Shaping a minibinder for the UPF0250 protein CMK36_01715

The starting design is a 92-residue minibinder that lays its first helix across the strands and an adjoining loop of its target, the Cellvibrionales UPF0250 protein CMK36_01715. All structures and binding outcomes here are computed, not measured.

Target sequence: MLNEPPKITFPCDYPIKIIGANHPDFKLQVTTVLQQHVSDFDQGLASTRISARGTWIALTVTIIATGKSQLDAIFRDLKACVHVRLVI

Starting binder: GPLTEEEKEELIEELEIKFKEQRKKAEEILKKLIESGASEEAIFWMKFFIKKLDERYEVLKKAIENGTEVDSIEFSFQIQGIKNPLKYFLKR

Co-folded model of the target and the binder:
């Protein structure tokens, strides 16, 4: 029992933070990817913040993750966005 | 182009916000597990999760400082997708 770590059970709420260049296209790029992979994605539940000196913008949202392949696709497409720097 | 030291510090500050929030939630869950008399297994894995959070923060911070590529979600961050370990372990 103690040698088996907990595993993700789908579906689950999955918090994602996406950080990228503070550019007017950033949010549209990120939310477009999320809409393609997340059923009933509500961008109104996404919060954004601008970093202390304005270099970065961070979008935080909790999605309903339905599988590992879905998460892999989300991360791959997010990392392909020109303005995205970090997905955690 | 390569990040300036100021840009790196600013990015690390944003990373810290996420990990500080996650760590606080994990510590609150651990406290509730102990107070509720949860199994030794639940407490062990919650402590393990907190340790892995701290380790992953340091790996990402060093990657930013060194200008190296940041890891994908398939890596150790699948642990952070366990949104409610308390429900998982208490149901067992």
């Amino acid at each position: 029992m103690l040698n088996e770590p907990p595993k993700i059970t789908f579906p689950c709420d999955y918090p994602i933070k996406i950080i990228g260049a503070n550019h007017p296209d950033f949010k549209l790029q990120v939310t477009t990817v999320l809409q393609q992979h997340v059923s009933d994605f509500d961008q109104g539940l996404a919060s954004t913040r601008i970093s202390a000196r304005g270099t970065w913008i961070a979008l935080t949202v909790t999605i309903i993750a339905t599988g590992k392949s879905q998460l892999d696709a989300i991360f791959r497409d997010l990392k392909a966005c020109v303005h995205v720097r970090l997905v955690i | 182009g390569p990040l300036t030291e100021e840009e790196k510090e600013e990015l690390i500050e944003e990373l810290e916000i996420k990990f500080k929030e996650q760590r606080k939630k994990a510590e609150e869950i651990l406290k509730k597990l102990i107070e509720s008399g949860a199994s030794e297994e639940a407490i062990f894995w919650m402590k393990f999760f907190i340790k892995k959070l701290d380790e992953r923060y340091e790996v990402l911070k060093k990657a930013i400082e060194n200008g190296t590529e940041v890891d994908s979600i398939e890596f150790s961050f699948q642990i952070q997708g366990i949104k409610n370990p308390l429900k998982y372990f208490l149901k067992r």

On the binder's first helix, E10 hydrogen-bonds to the target's S51–T55 loop, and E14 forms salt bridges with target K17 and R49. Binder L11 rests against target I19 and W56, while binder L15 and K18 meet target I88. From the second helix, E41, F44 and W45 hold the target's N-terminal tail. Each change below is made in the binder, starting from the incumbent, the best design so far.

1. If the starting design acquires K18->H, which way does binding move? Prediction: Upward, most likely. The first-helix lysine lies against target K17 and I88 and hydrogen-bonds to the backbone of target P15. Histidine keeps the packing without that bond, and binder E14 loses its bonds to target K17. The contacts alone don't explain the gain, though a largely neutral ring may suit a lysine neighbour better than another positive charge does. This mutant becomes the incumbent.

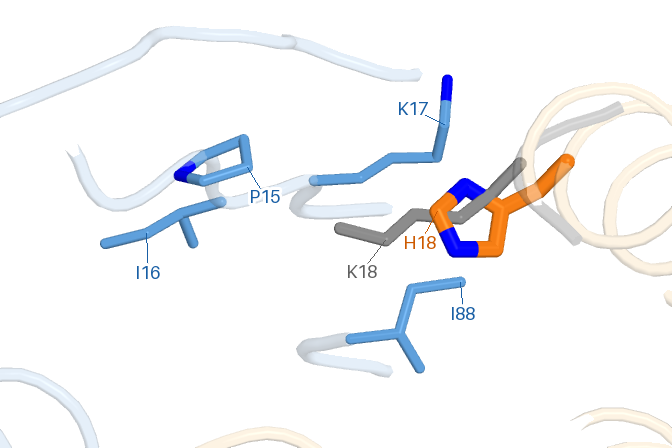
K18->H, with the old side chain gray, the new one orange, and target P15, I16, K17 and I88 blue. Throughout, dashed lines are the polar contacts of just the one model drawn; the text counts only contacts that most of the models share.

2. Can the F77->W mutant out-bind the incumbent? Prediction: No, it ties. The loop phenylalanine touches target K68, L71 and F75. Tryptophan trades target F75 for Y14 and D72, hydrogen-bonding to the latter, apparently an even exchange.

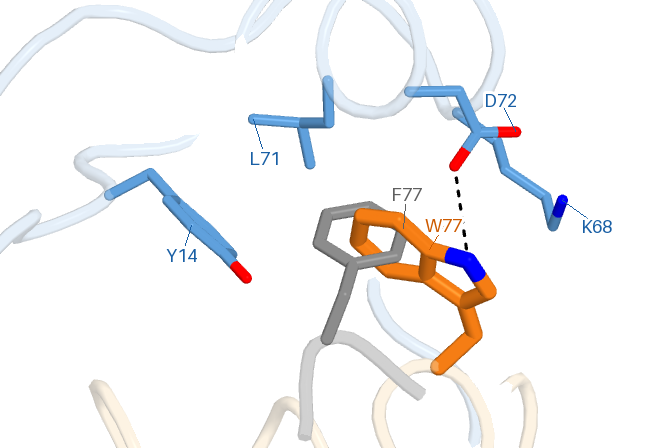
F77->W near target Y14, K68, L71 and D72, with the old binder overlaid on the new pose.

3. How does G81->L alter the interaction with the target? Prediction: It leaves it essentially unaltered. The loop glycine only grazes target I8 and Y14, whereas leucine settles against target P6 and I8. Extra nonpolar contact with this tail seems to add little.

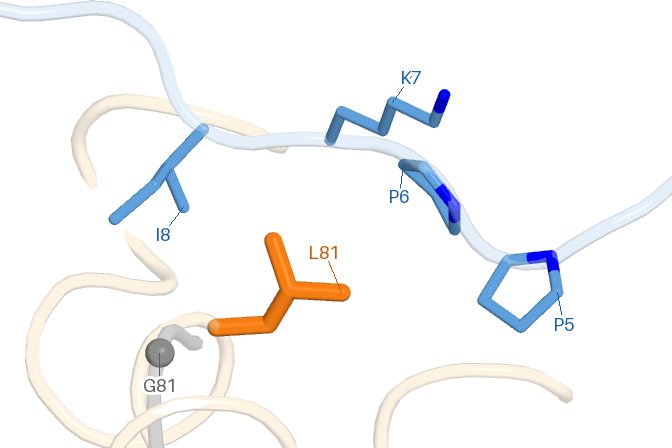
G81->L beside target P5 through I8, with the old binder overlaid on the new pose.

4. Does L11->Y raise binding? Prediction: It doesn't; it lowers it. Tyrosine keeps leucine's contacts with target I19 and W56, adds target T55 and R85, and hydrogen-bonds to the target backbone at G20 and A21. However, binder E7 loses its hydrogen bond to target W56, and binder E10 its bond to target G54. The larger ring may unsettle its neighbours on the helix.

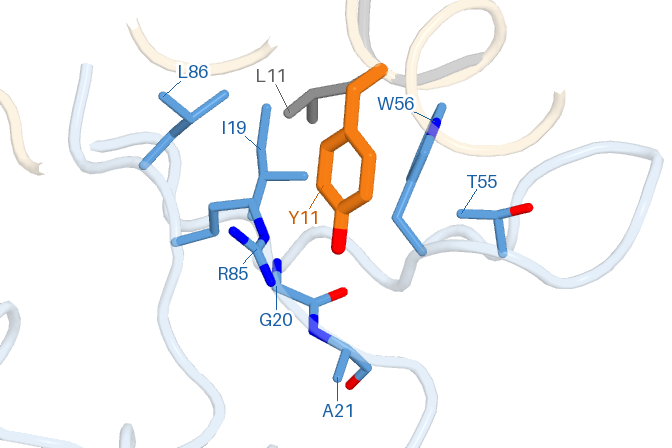
L11->Y among target I19, G20, A21, T55, W56 and R85.

5. Suppose the incumbent takes on H18->Y: where does binding go? Prediction: Probably nowhere. Both rings lie against target K17 and I88, suggesting that either serves here. New contacts elsewhere, including binder S76 with target Y14, bring no net benefit, and histidine stays.

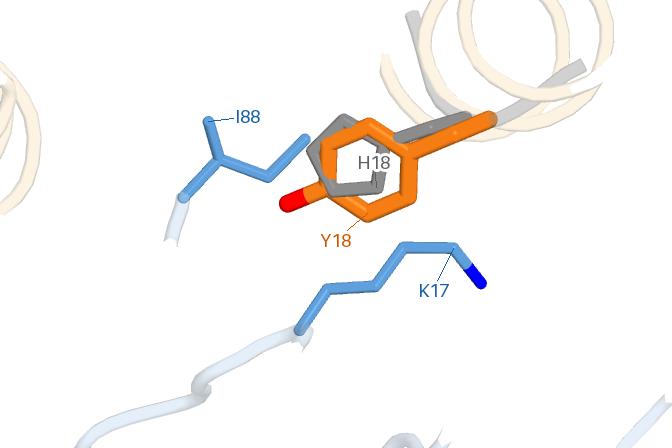
H18->Y beside target K17 and I88.

6. Can Q80->V beat the incumbent? Prediction: No, they come out level. The loop glutamine just brushes target Y14 and valine makes no lasting contact, so little seems to be at stake.

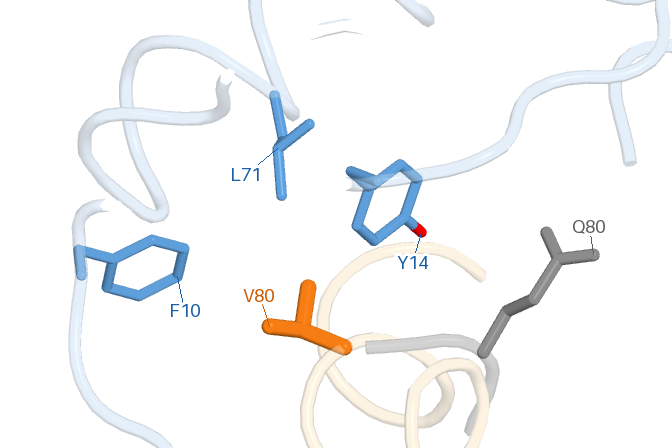
Q80->V with target F10, Y14 and L71, the old binder superimposed on the new pose.

7. What does L15->D do to the interaction? Prediction: It diminishes it. In the incumbent, this first-helix leucine rests on target L86. Aspartate meets target I88 instead, and binder H18 loses its hold on that residue. Placing a carboxylate on this nonpolar patch probably costs it favorable contact with water.

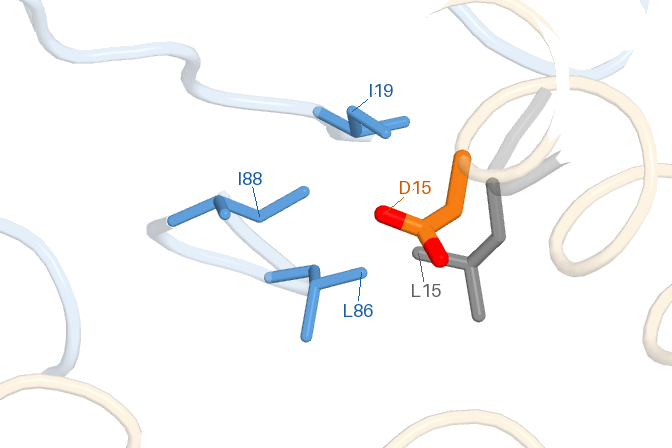
L15->D near target I19, L86 and I88.

8. Does G81->V strengthen binding? Prediction: It doesn't; binding is flat. Valine makes firmer contact with target I8 than glycine does but, like leucine in this loop position, gains nothing by it.

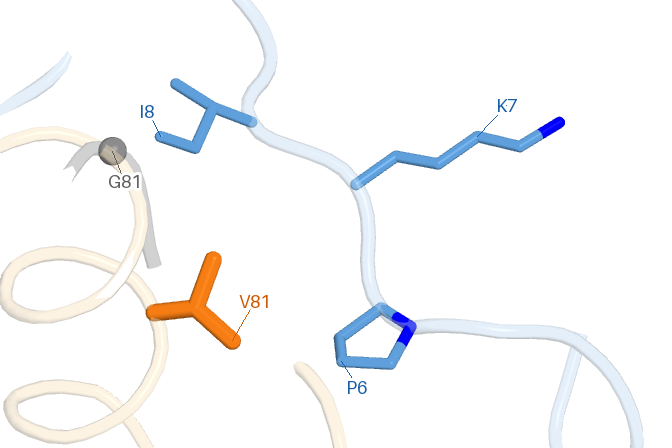
G81->V beside target P6, K7 and I8, with the old binder overlaid on the new pose.

9. With E10->M in the incumbent, which direction does binding take? Prediction: Sharply downward. Glutamate hydrogen-bonds to target S51 and T55 and to the backbone of target R53, G54 and T55, and it pairs with the charge of R53. Methionine has no carboxylate to gather these donors and lies against target I19 and W56 instead. The pose shifts, and binder L3, E7 and L11 lose contacts with target W56, suggesting that the glutamate anchors this end of the helix.

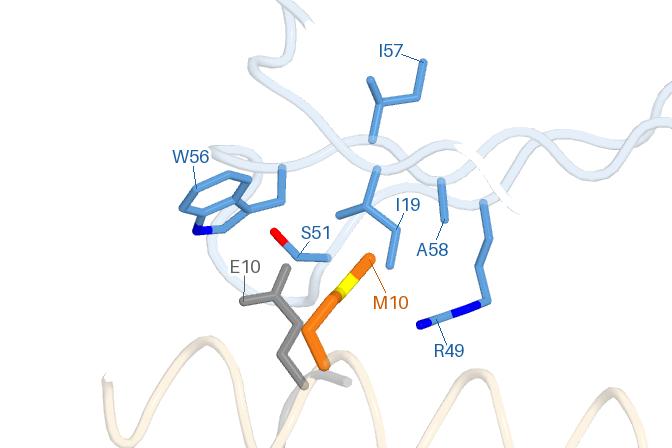
E10->M among target I19, R49, S51 and W56, the old binder superimposed on the new pose.

10. Can the N84->Q mutant bind more tightly than the incumbent? Prediction: Yes, it can. The loop asparagine has no stable target contact, and the longer glutamine only skims target I8. The pose shifts, and binder L11 leaves target I19. The gain may come from that repositioning, since the local contacts don't account for it. This mutant, which retains K18->H, becomes the incumbent.

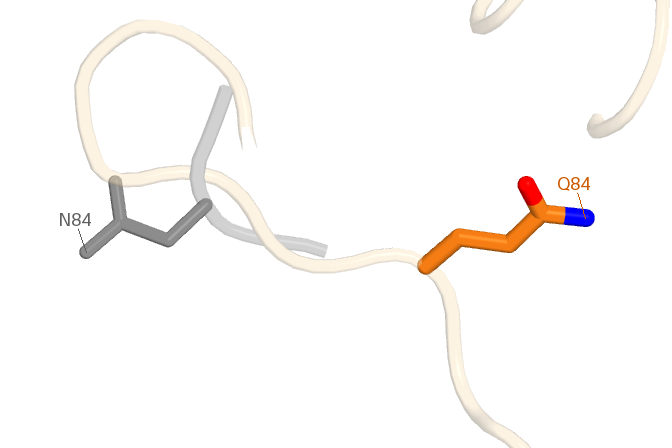
N84->Q, with the old binder overlaid on the new pose and no target residue close enough to draw.

11. How does F77->V affect the interaction? Prediction: It stays much the same. In the incumbent's new pose, phenylalanine rests on target P5, while the smaller valine scarcely reaches target P5 and P6. The ring appears dispensable.

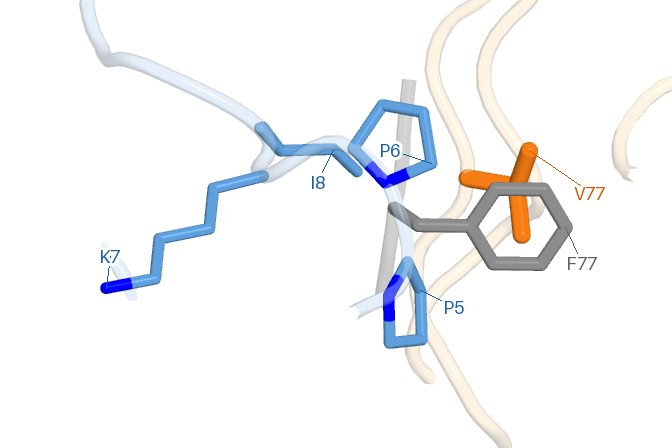
F77->V beside target P5 through I8.

12. Does F44->Y increase binding? Prediction: No, it holds steady. Either ring on the second helix sits against target L2, and the added hydroxyl finds no bonding partner on the target.

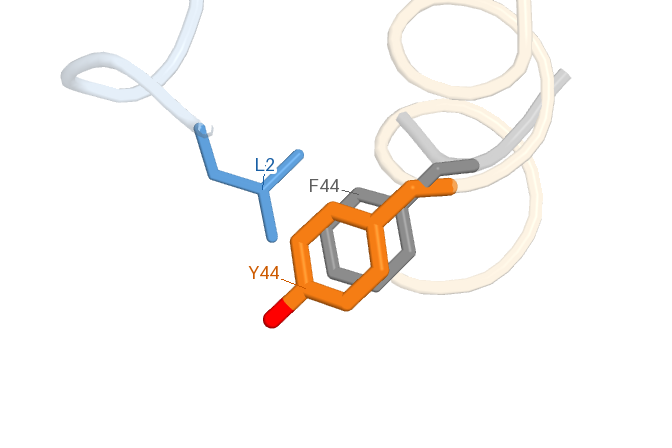
F44->Y next to target L2.

13. If the incumbent acquires P85->Y, which way does binding move? Prediction: Most likely it stays flat. The loop proline makes no consistent contact, whereas tyrosine reaches target P6. The pose shifts, adding packing elsewhere but parting binder E7 from target T55, and these effects may cancel.

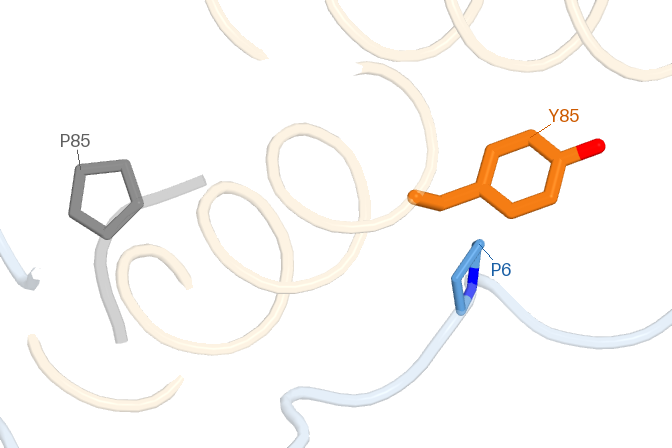
P85->Y near target P6, the old binder superimposed on the new pose.

14. Can S72->T outdo the incumbent? Prediction: No, it is a draw. Neither side chain on the binder's first strand stays in touch with the target, so the extra methyl group presumably has nothing to grip.

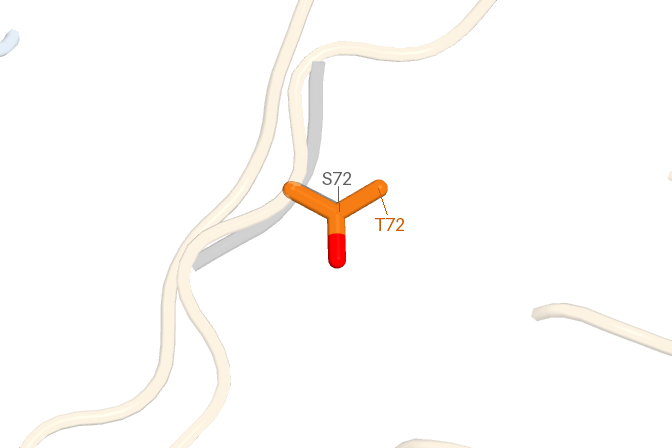
S72->T, with no target residue near enough to show.

15. What effect does L86->S have on the interaction? Prediction: Practically none. This binder loop leucine lightly brushes target F10, Y14 and L71, and serine brushes only Y14. The lost bulk probably contributes little, though new contacts between binder K83 and target D13 could also compensate.

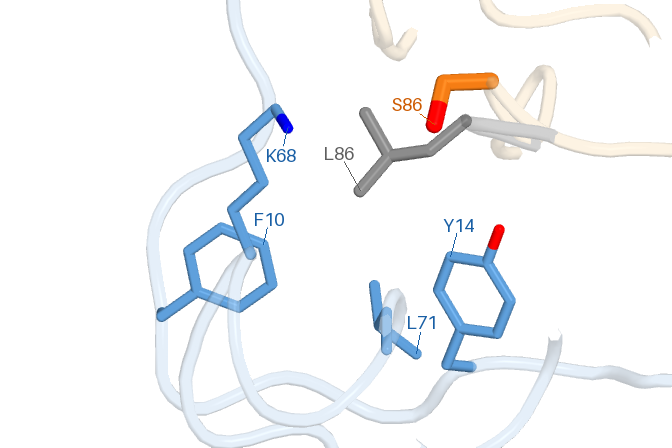
L86->S with target F10, Y14, K68 and L71.

16. Does I73->F improve binding? Prediction: It doesn't; binding is about level. The first-strand isoleucine has no regular target partner. Phenylalanine just reaches target K68 and D72, charged residues that likely offer a ring little nonpolar surface.

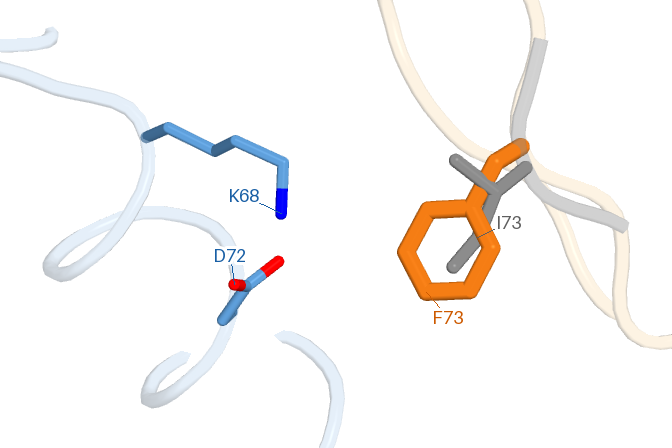
I73->F near target K68 and D72.

17. Given Q80->F, where does the incumbent's binding head? Prediction: Probably nowhere. Neither glutamine nor phenylalanine keeps contact with the target, echoing valine at this loop position.

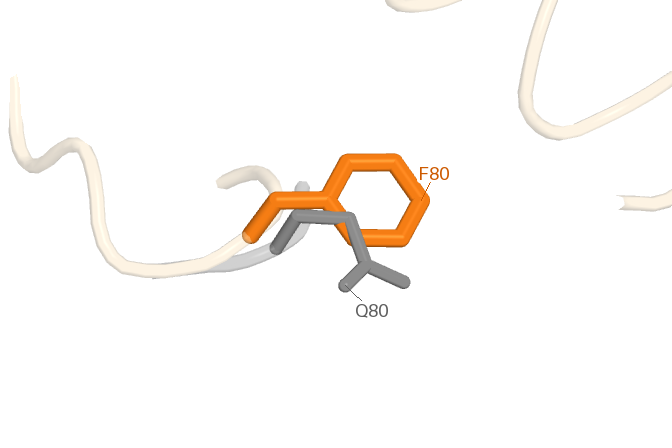
Q80->F, with no target residue within drawing range.

18. Can the E14->R mutant out-bind the incumbent? Prediction: No, it falls short. Both side chains touch target S51, but arginine forfeits the salt bridge to target R49 and probably repels it. One helical turn away, binder E10 also loses its hydrogen bond to target G54 and its packing against target T55.

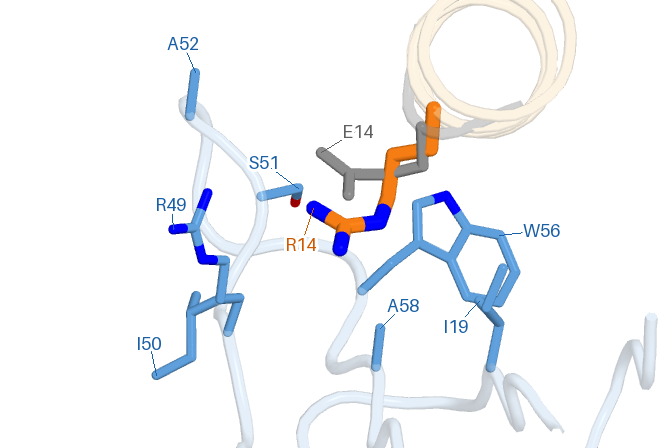
E14->R among target I19, R49, S51 and W56.

The best design overall carries K18->H and N84->Q. It is predicted to bind better than the start, and its interface is modelled with confidence.

Final binder: GPLTEEEKEELIEELEIHFKEQRKKAEEILKKLIESGASEEAIFWMKFFIKKLDERYEVLKKAIENGTEVDSIEFSFQIQGIKQPLKYFLKR

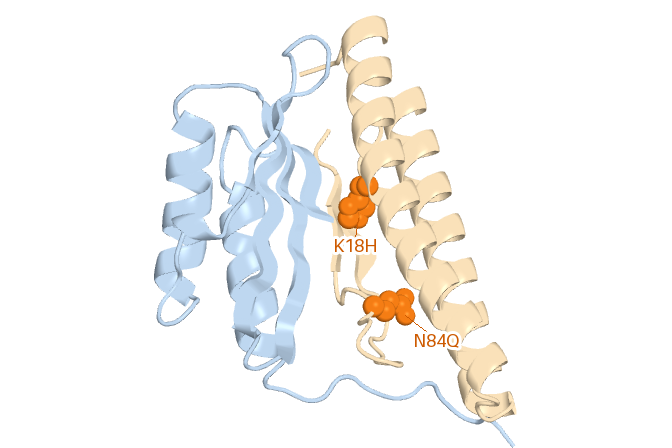
The final complex, with the target pale blue, the binder pale orange, and binder H18 and Q84 as orange spheres.

The predictions favor a first helix with acidic side chains facing the target's R49–T55 stretch: above all glutamate at binder position 10 to bond with the loop, and another at 14 to pair with target R49. They favor leucine at binder positions 11 and 15, and histidine or tyrosine at 18 against target K17 and I88. Glutamine is preferred to asparagine at binder position 84, possibly through its effect on the pose.

In the final model, binder W45 also holds the target's tail, while binder F89 nestles against target F75, L78 and V84 and pairs its backbone with target V87, though no mutant tests either residue. Extra bulk at binder positions 73, 77, 80, 81 and 85 brings no predicted gain. The choices to avoid, by these predictions, are methionine in place of the carboxylate at 10, a bulky tyrosine at 11, a positive charge at 14 and a negative charge at 15.